# What a bacterial transcriptional regulator asks of a small helical binder

The target is a transcriptional regulator from a Bacillota bacterium.

Target sequence: MKLMLAIVEDDDVPALTEALGAARVGTTKLASTGGFLRQGNTTLLIGVDDSRVEEVMQIIRKVAVRRRLLLPTAAAEGISHLSPPIEVEIGGAIVFTLDVEAFYRI

Starting minibinder: SAQLQRRVNALARHGFRKLLSGEMTEREFDDFIGSVKAYARQKGGPREARALVRAIRRFARAAKAEFRRRNQ

Every structure and every binding effect described here is a computational prediction; nothing has been measured.

## 1. Arg13Ile + Asp31Trp

Do Arg13Ile and Asp31Trp together make this binder stickier to the target? No, the double mutant is predicted to be much less sticky, so the starting design remains the incumbent.

Arg13, on the binder's first helix, forms a salt bridge with the target's Asp11, hydrogen-bonds through its side chain to the backbone of the target's Phe36, and lies against Arg38 and Gln39. Asp31, on helix 2, has only slight contact with the target's Ala74. The mutant has no reliable bound model, so its new contacts are unknown. Isoleucine cannot replace arginine's charge, which probably matters beside an aspartate, but the two mutations are not separated here.

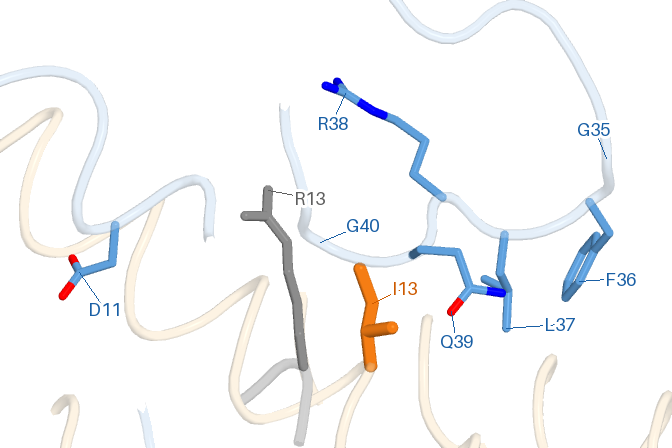
Close-up of the modelled Arg13Ile mutation, with the old side chain in gray, the new one in orange and target residues including Asp11, Phe36, Arg38 and Gln39 in blue. Throughout, dashed lines are the polar contacts of just the one model drawn; only those that persist from model to model count as bonds in the text.

## 2. Arg7Gln + Val36Ala

Would Arg7Gln plus Val36Ala help or hurt the interaction with the target? Hurt, and by a large predicted margin; the incumbent is still the starting design.

Arg7 sits on helix 1 against the target's Leu69, uncomfortably near another positive charge, the target's Arg67. Val36, on helix 2, only grazes the target's Leu71. Glutamine removes the repulsion at position 7, while alanine trims an already small side chain at 36. With no dependable pose for the mutant, the contacts don't explain the loss, and neither mutation can be singled out.

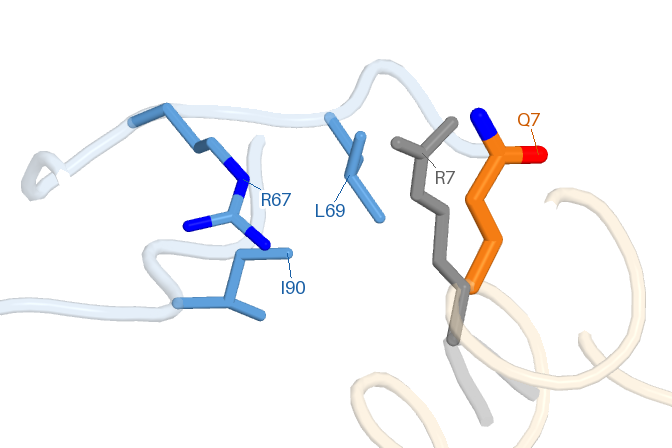
Close-up of the modelled Arg7Gln mutation near the target's Arg67, Leu69 and Ile90.

## 3. His14Phe

How does His14Phe change binding to the target? It is predicted to erode it, plainly, and the starting design stays in place.

His14 is on helix 1, resting against the target's Val88. Phenylalanine is larger and more greasy, which might seem a natural match for valine. Yet the modelling finds no trustworthy way to place this mutant on the target, so what the new ring touches is unknown. One possible reading is that the extra bulk is hard to accommodate, but the contacts cannot confirm it.

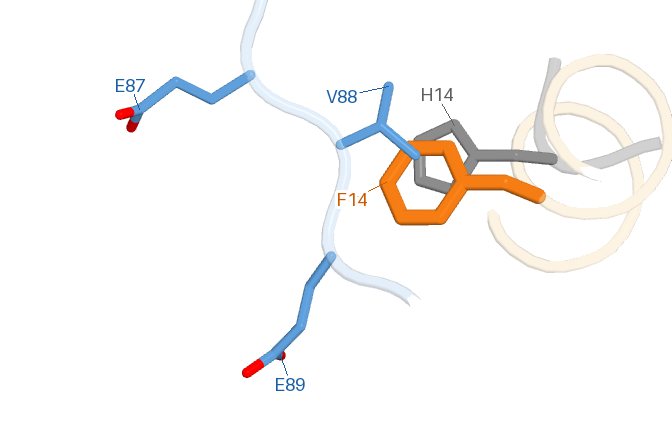
Close-up of the modelled His14Phe mutation beside the target's Glu87, Val88 and Glu89.

## 4. Val36Leu + Tyr39Ile

Assuming the Val36Leu + Tyr39Ile mutant were built, would it beat the incumbent at binding the target? Probably not; it is predicted to fall far short, and the starting design holds its place.

Both residues are on helix 2. Val36 makes only light contact with the target's Leu71, while Tyr39 covers both Leu71 and Pro72. The mutant enlarges the first side chain slightly and swaps the second, an aromatic ring, for a smaller aliphatic group. Losing that ring's broad surface may be costly beside leucine and proline. Still, the pose is unreliable and the mutations arrive together, so the blame can't be assigned.

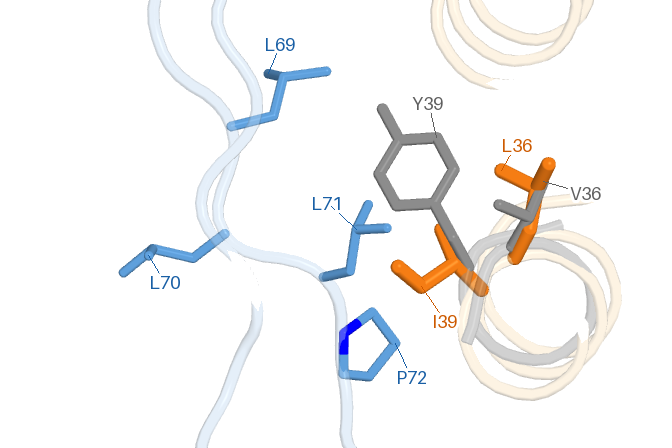
Close-up of the modelled Val36Leu and Tyr39Ile mutations, laid onto the earlier design's pose, near the target's Leu69, Leu70, Leu71 and Pro72.

## 5. Arg6Lys + Phe59Ile

Is this binder improved by Arg6Lys and Phe59Ile? It appears not; predicted binding worsens greatly, and the starting design is kept.

Arg6, near the start of helix 1, lies against the target's Asp11 and Pro14. Phe59, on helix 3, covers the target's Phe36 and Leu37. Lysine preserves the positive charge at position 6, whereas isoleucine gives up the aromatic ring at 59. That makes the lost ring a reasonable suspect, since an aromatic neighbor suits Phe36, but no confident model shows the new contacts and the pair was not split.

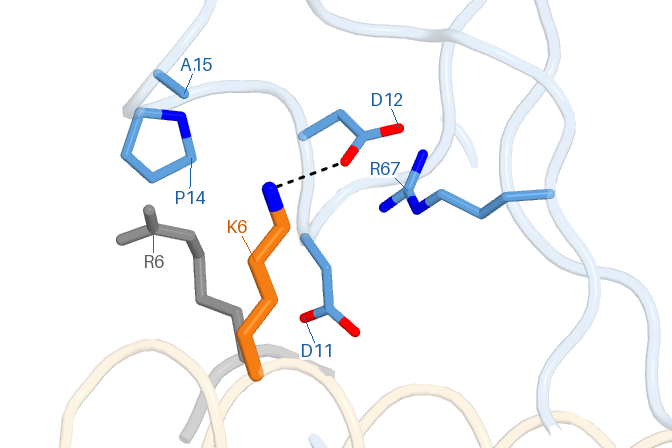
Close-up of the modelled Arg6Lys mutation near the target's Asp11, Asp12, Pro14 and Arg67.

## 6. Arg7Glu + Phe59Tyr

Do Arg7Glu and Phe59Tyr together make this binder stickier to the target? Yes, stickier by prediction, and this double mutant becomes the new incumbent.

On helix 1, Glu7 keeps Arg7's contact with the target's Leu69 while replacing a positive charge near the target's Arg67 with a negative one. On helix 3, Tyr59 still covers the target's Phe36 and Leu37, and its side chain adds a hydrogen bond to Leu37's backbone. Elsewhere, the binder's Ala10 now meets the target's Ile90 and Leu20 meets Arg38. Relieved repulsion and the added hydrogen bond are both plausible reasons, though the mutations share the credit.

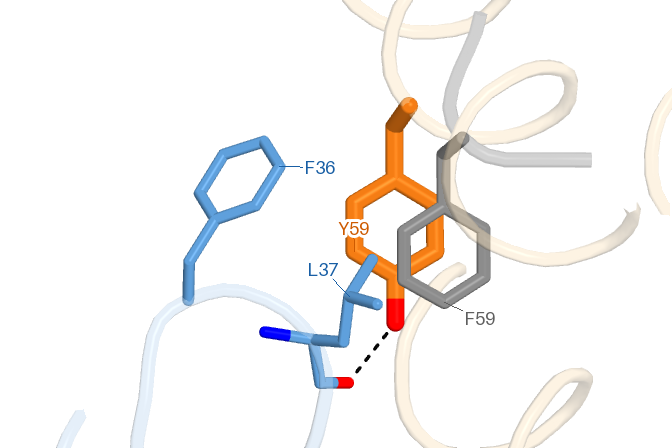
Close-up of the modelled Phe59Tyr mutation against the target's Phe36 and Leu37.

## 7. Arg13Leu

Would Arg13Leu help or hurt the interaction with the target? Hurt, according to the prediction, so the Glu7, Tyr59 design remains the incumbent.

In that design, helix 1's Arg13 has a salt bridge with the target's Asp11 and side-chain hydrogen bonds to the backbone of Gly35 and Phe36. Leu13 retains contact with the target's Arg38 and Gln39 but none of those polar links. Ala10's backbone hydrogen bond to Asp11 disappears too, while Ser35 gains one to the backbone of the target's Ala74. An uncharged, nonpolar side chain is probably a poor partner for Asp11.

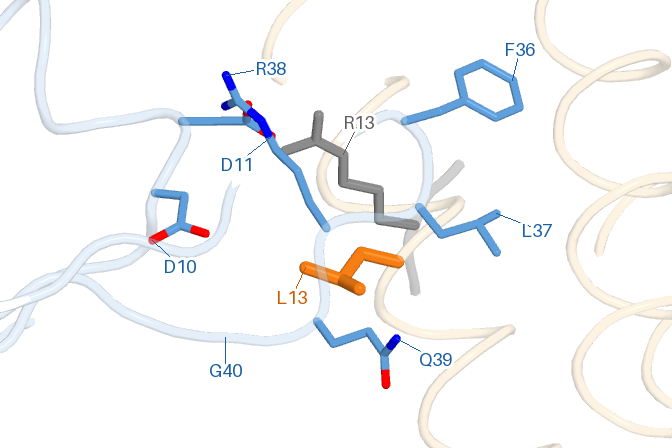
Close-up of the modelled Arg13Leu mutation near the target's Asp11, Gly35, Phe36, Arg38 and Gln39.

## 8. Phe16Lys + Tyr59Phe

How do Phe16Lys and Tyr59Phe change binding to the target? They are predicted to weaken it, and the incumbent is unchanged.

Phe16, on helix 1, lies over the target's Leu37 and Arg38; Tyr59, on helix 3, covers Phe36 and Leu37 and hydrogen-bonds to Leu37's backbone. In the mutant, neither Lys16 nor Phe59 holds a lasting contact with the target. Arg13 also loses its hydrogen bonds to the backbone of Gly35 and Phe36. A charged lysine is likely a weak substitute for an aromatic ring over leucine, although the two mutations cannot be weighed separately.

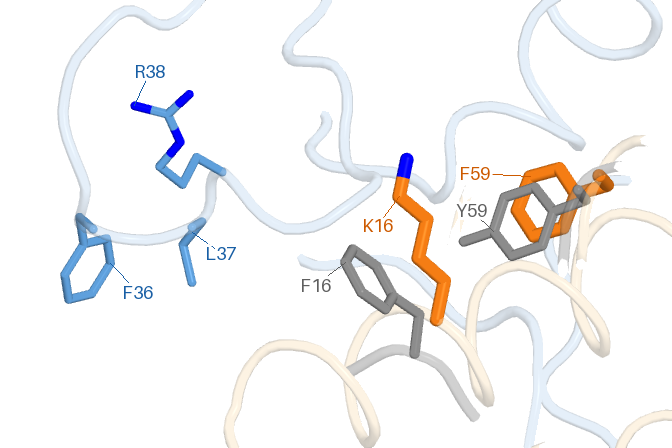
Close-up of the modelled Phe16Lys and Tyr59Phe mutations near the target's Phe36, Leu37 and Arg38.

## 9. Arg13His

Assuming the Arg13His mutant were built, would it beat the incumbent at binding the target? Probably not; the prediction has them about even, and the incumbent is retained.

His13 takes over much of Arg13's work on helix 1. It trades the salt bridge with the target's Asp11 for a hydrogen bond, still touches Arg38 and Gln39, and hydrogen-bonds to Arg38's backbone instead of those of Gly35 and Phe36. Nearby, Arg17 gains a hydrogen bond to Gln39's backbone, while Ala10's backbone loses its bond to Asp11. Histidine's polarity may be what spares it the penalty seen with leucine.

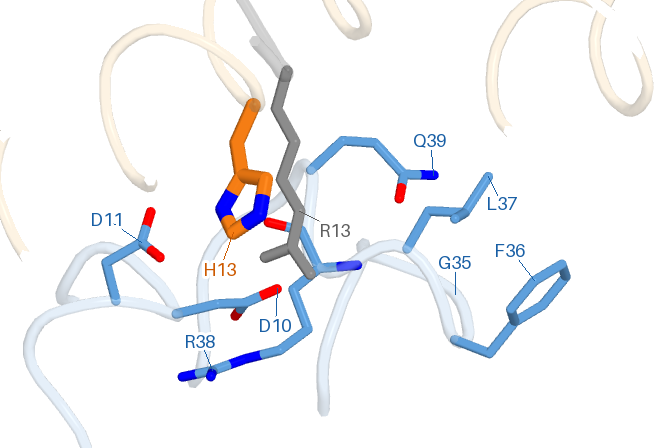
Close-up of the modelled Arg13His mutation near the target's Asp11, Gly35, Phe36, Arg38 and Gln39.

## 10. Ser35Tyr

Is this binder improved by Ser35Tyr? It appears not; predicted binding worsens, and the incumbent carries on.

Ser35 is a small residue on helix 2, tucked against the target's Leu71. Tyr35 reaches much more: Thr73, Ile79, Leu82 and Ile86, plus a hydrogen bond to Pro72's backbone. Arg6 even gains salt bridges with the target's Glu9 and Asp11. But the whole binder shifts, and Ala10 loses its contacts with Asp11 and Ile90, as does Leu11 with Leu69. The large ring may be buying its own contacts at the expense of the established fit.

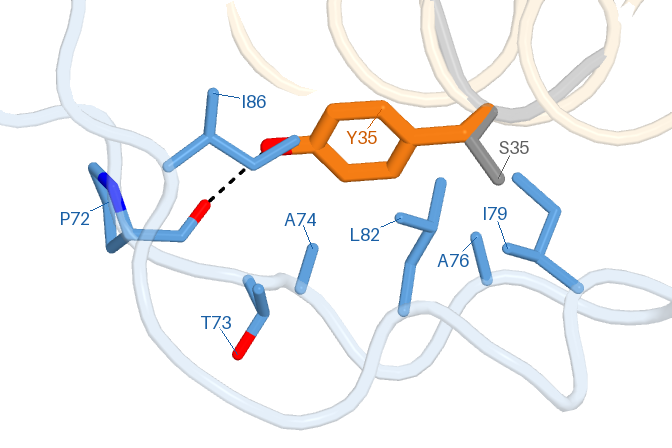
Close-up of the modelled Ser35Tyr mutation, with the old binder laid onto the new pose, near the target's Pro72, Thr73, Ile79, Leu82 and Ile86.

## 11. Leu11Phe

Does Leu11Phe make this binder stickier to the target? Yes, it is predicted to be stickier, and the mutant takes over as the incumbent.

Leu11, in the middle of helix 1's contact face, lies against the target's Leu69, Leu71 and Val88. Phe11 keeps all three and adds Leu70. Arg6 gains a salt bridge with Glu9 and a hydrogen bond to Asp11's backbone, while Ala10 loses its contacts with Asp11 and Ile90 and Arg13 loses its hydrogen bond to Phe36's backbone. A larger nonpolar side chain probably suits this greasy patch of the target.

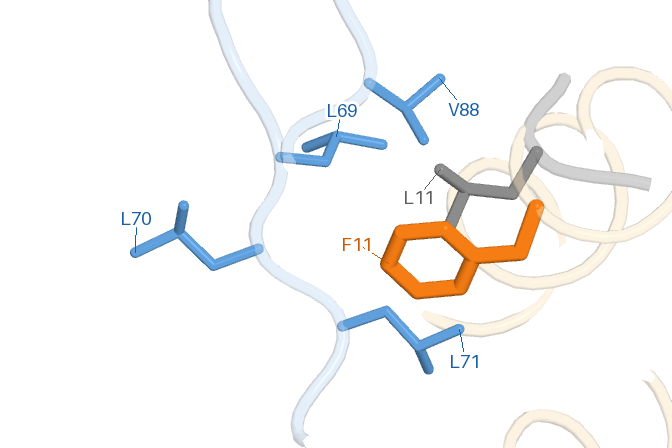
Close-up of the modelled Leu11Phe mutation against the target's Leu69, Leu70, Leu71 and Val88.

## 12. Tyr59Trp

Would Tyr59Trp help or hurt the interaction with the target? Hurt, the prediction says, and the Phe11 design stays on as the incumbent.

On helix 3, Trp59 looks like a fair replacement. It still covers the target's Phe36 and Leu37, and it still forms a side-chain hydrogen bond, now to Phe36's backbone rather than Leu37's. These contacts don't really account for the loss. Tryptophan's greater size may sit less easily here, but that is only a guess.

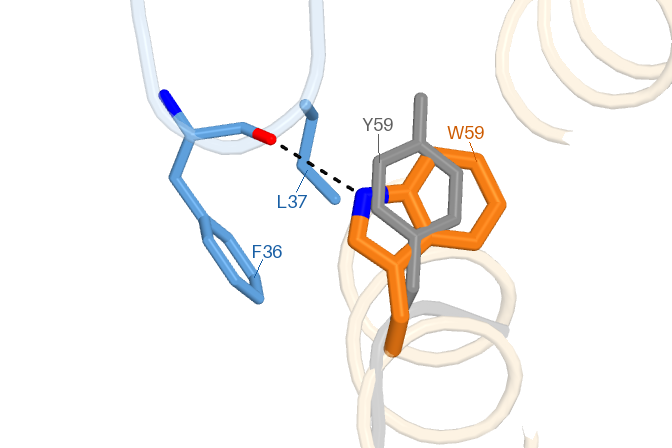
Close-up of the modelled Tyr59Trp mutation against the target's Phe36 and Leu37.

## 13. Phe16Lys + Tyr59Phe, with Phe11 in place

How do Phe16Lys and Tyr59Phe change binding to the target now that position 11 is phenylalanine? They are predicted to erode it badly, leaving the incumbent as it was.

Again, Lys16 and Phe59 both lack any stable contact with the target, where Phe16 had met Leu37 and Tyr59 had met Phe36 and Leu37. Asn9 gains a hydrogen bond to Asp11, but Arg6 loses one to that residue's backbone, Arg13 loses one to Gly35's backbone, and Ala62 comes away from Phe36. As before, giving up an aromatic for a charged side chain over Leu37 is a likely cost, with the pair still unseparated.

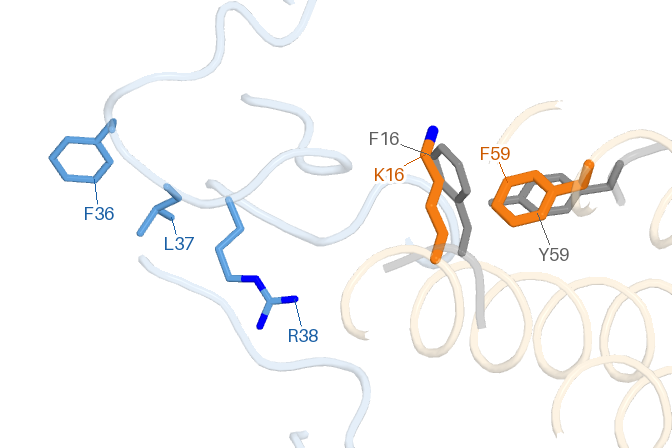
Close-up of the modelled Phe16Lys and Tyr59Phe mutations in the Phe11 design, near the target's Phe36, Leu37 and Arg38.

## 14. Asn9Lys

Assuming the Asn9Lys mutant were built, would it beat the incumbent at binding the target? Probably not; they are predicted to be about even, and the incumbent keeps its asparagine.

Asn9, on helix 1, has a marginal contact with the target's Asp11. Lys9 settles against that aspartate more firmly and brings an opposite charge. On paper that is attractive, yet it earns no predicted gain. Perhaps Asp11 is already well served by the binder's Arg6 and Arg13.

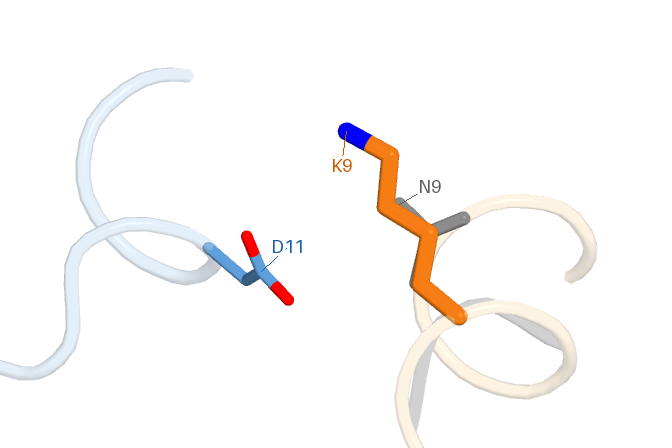
Close-up of the modelled Asn9Lys mutation beside the target's Asp11.

## 15. His14Arg

Is this binder improved by His14Arg? It appears not; binding is predicted to worsen greatly, and the incumbent survives.

Arg14 still touches the target's Val88 from helix 1, just as His14 does. The only other recorded change is at Arg6, which loses its hydrogen bond to Asp11's backbone. That seems modest beside so large a drop. A full positive charge next to a nonpolar valine is a plausible extra burden, but the contacts alone don't settle it.

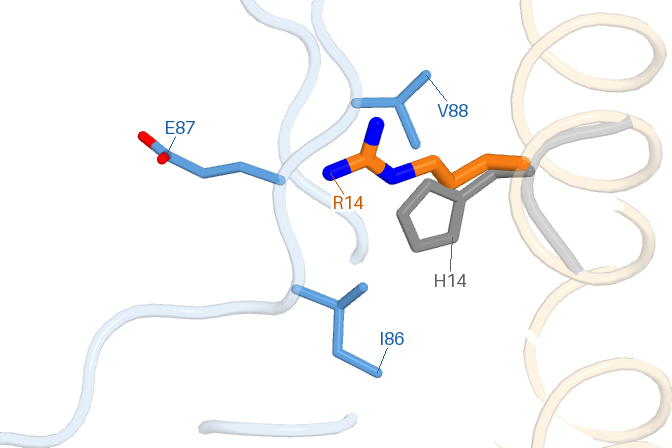
Close-up of the modelled His14Arg mutation near the target's Ile86, Glu87 and Val88.

## 16. Ala63Trp

Does Ala63Trp make this binder stickier to the target? No, it is predicted to be far less sticky, so the incumbent remains.

Ala63, on helix 3, sits at the edge of contact with the target's Leu37. Trp63 lies squarely against that leucine, but its neighbors suffer: Tyr59 loses its hydrogen bond to Leu37's backbone, and Arg13 loses both its hydrogen bond to Gly35's backbone and its contact with Arg38. The bulky ring system probably crowds a spot that works better with a small residue.

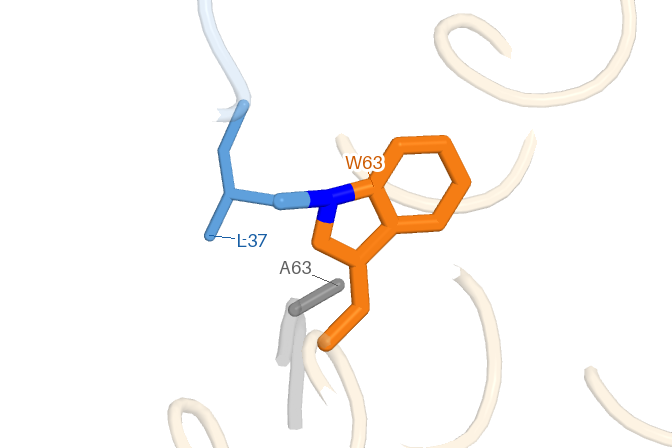
Close-up of the modelled Ala63Trp mutation against the target's Leu37.

## 17. Phe16Tyr

Would Phe16Tyr help or hurt the interaction with the target? Help, by prediction, and this mutant becomes the new incumbent.

Tyr16 keeps the aromatic contact with the target's Leu37 that Phe16 makes from helix 1. The visible changes are next door: Arg13 now lies against Asp11 and gains a hydrogen bond to Leu37's backbone, while giving up its contact with Arg38. Tyrosine retains the ring and adds a polar group, which may suit a site that mixes leucine with exposed loop backbone.

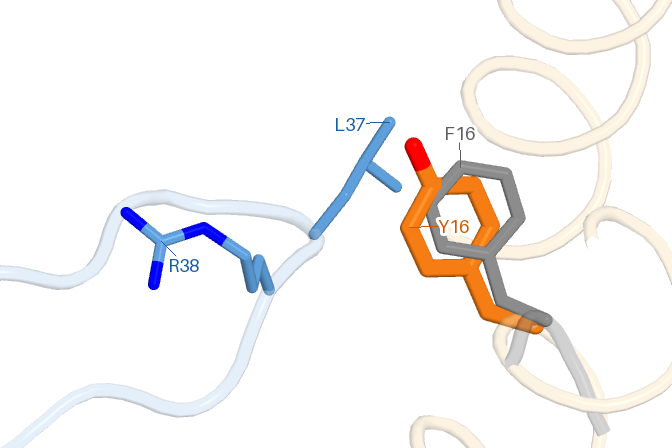
Close-up of the modelled Phe16Tyr mutation near the target's Leu37 and Arg38.

## 18. Arg13Ile, on its own

How does Arg13Ile change binding to the target when it is made alone? It is predicted to weaken it, and the Tyr16 design continues as the incumbent.

Arg13 now has a salt bridge with the target's Asp11 and side-chain hydrogen bonds to the backbone of Gly35, Phe36, Leu37 and Arg38. Ile13 keeps only nonpolar contact, with Arg38 and Gln39. His14 also leaves Ile86, Ala62 leaves Phe36 and Glu66 leaves Leu37. As with leucine, the loss of charge and hydrogen bonding is the likeliest cause.

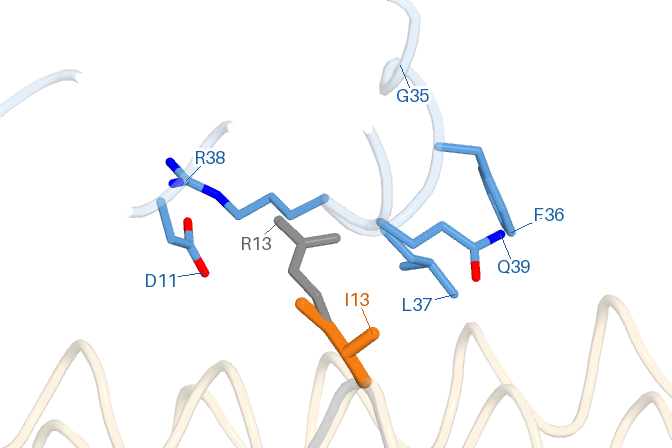
Close-up of the modelled Arg13Ile mutation in the Tyr16 design, near the target's Asp11, Gly35, Phe36, Leu37 and Arg38.

## 19. Tyr16Glu

Assuming the Tyr16Glu mutant were built, would it beat the incumbent at binding the target? Probably not; it is predicted to fall far short, and the incumbent stands.

Glu16 has no persistent contact with the target, so helix 1 loses its aromatic cover over Leu37. Arg13 suffers as well, losing its contact with Asp11 and its hydrogen bonds to the backbone of Gly35 and Leu37. A negatively charged side chain is likely a poor match for leucine, and it may also distract the nearby arginine.

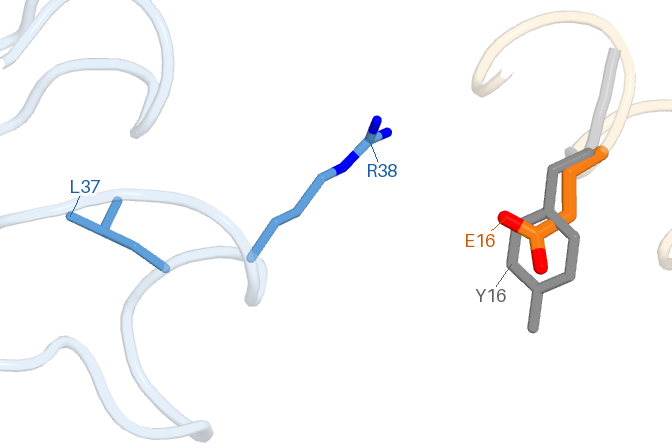
Close-up of the modelled Tyr16Glu mutation near the target's Leu37 and Arg38.

## The design that comes out on top

The overall best is the Tyr16 design, which carries Arg7Glu, Leu11Phe, Phe16Tyr and Phe59Tyr. It is predicted to bind far better than the starting design, with a confident modelled interface.

Final sequence: SAQLQREVNAFARHGYRKLLSGEMTEREFDDFIGSVKAYARQKGGPREARALVRAIRRYARAAKAEFRRRNQ

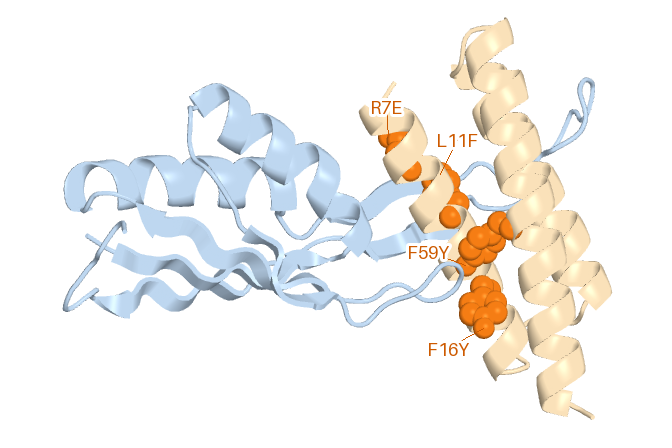
The whole modelled complex, with the target in pale blue, the binder in pale orange and the side chains that differ from the starting design as orange spheres.

## What this target wants from a binder

The predictions favor a helix 1 that is greasy in its middle and charged where it meets the target's acidic residues. Position 11 wants a large nonpolar side chain against Leu69, Leu70, Leu71 and Val88; phenylalanine improves on leucine. Position 13 wants a polar side chain that can engage Asp11 and the backbone of the 35–38 loop. Arginine does this, histidine about equals it, and leucine and isoleucine fall short. Arg6 supports the same acidic patch, with salt bridges to Glu9, Asp11 and Asp12 in the final model, though its only replacement, lysine, was tried alongside another mutation.

Over Leu37, position 16 favors an aromatic, with tyrosine ahead of phenylalanine. Glutamate fares badly there, and lysine does poorly in a pair. Position 59 also seems to favor tyrosine, against Phe36 and Leu37. Tryptophan is worse on its own, while the evidence on phenylalanine and isoleucine comes only from paired mutations. Glutamate at position 7 is likewise part of a winning pair, so its own share is unknown, but avoiding a positive charge near Arg67 is sensible.

On helix 2, Phe32 and Tyr39 cover the leucine-rich strand in the final model, and the one mutant lacking Tyr39 does far worse, though it carries a second mutation.

The predictions also warn against bulk in tight places: tyrosine at 35 and tryptophan at 63 both gain contacts and still lose ground. His14 is best left alone, since neither phenylalanine nor arginine matches it. Nor is extra charge near Asp11 a sure gain, as lysine at position 9 shows. The broader lesson is that a new contact is predicted to pay only when its neighbors keep theirs.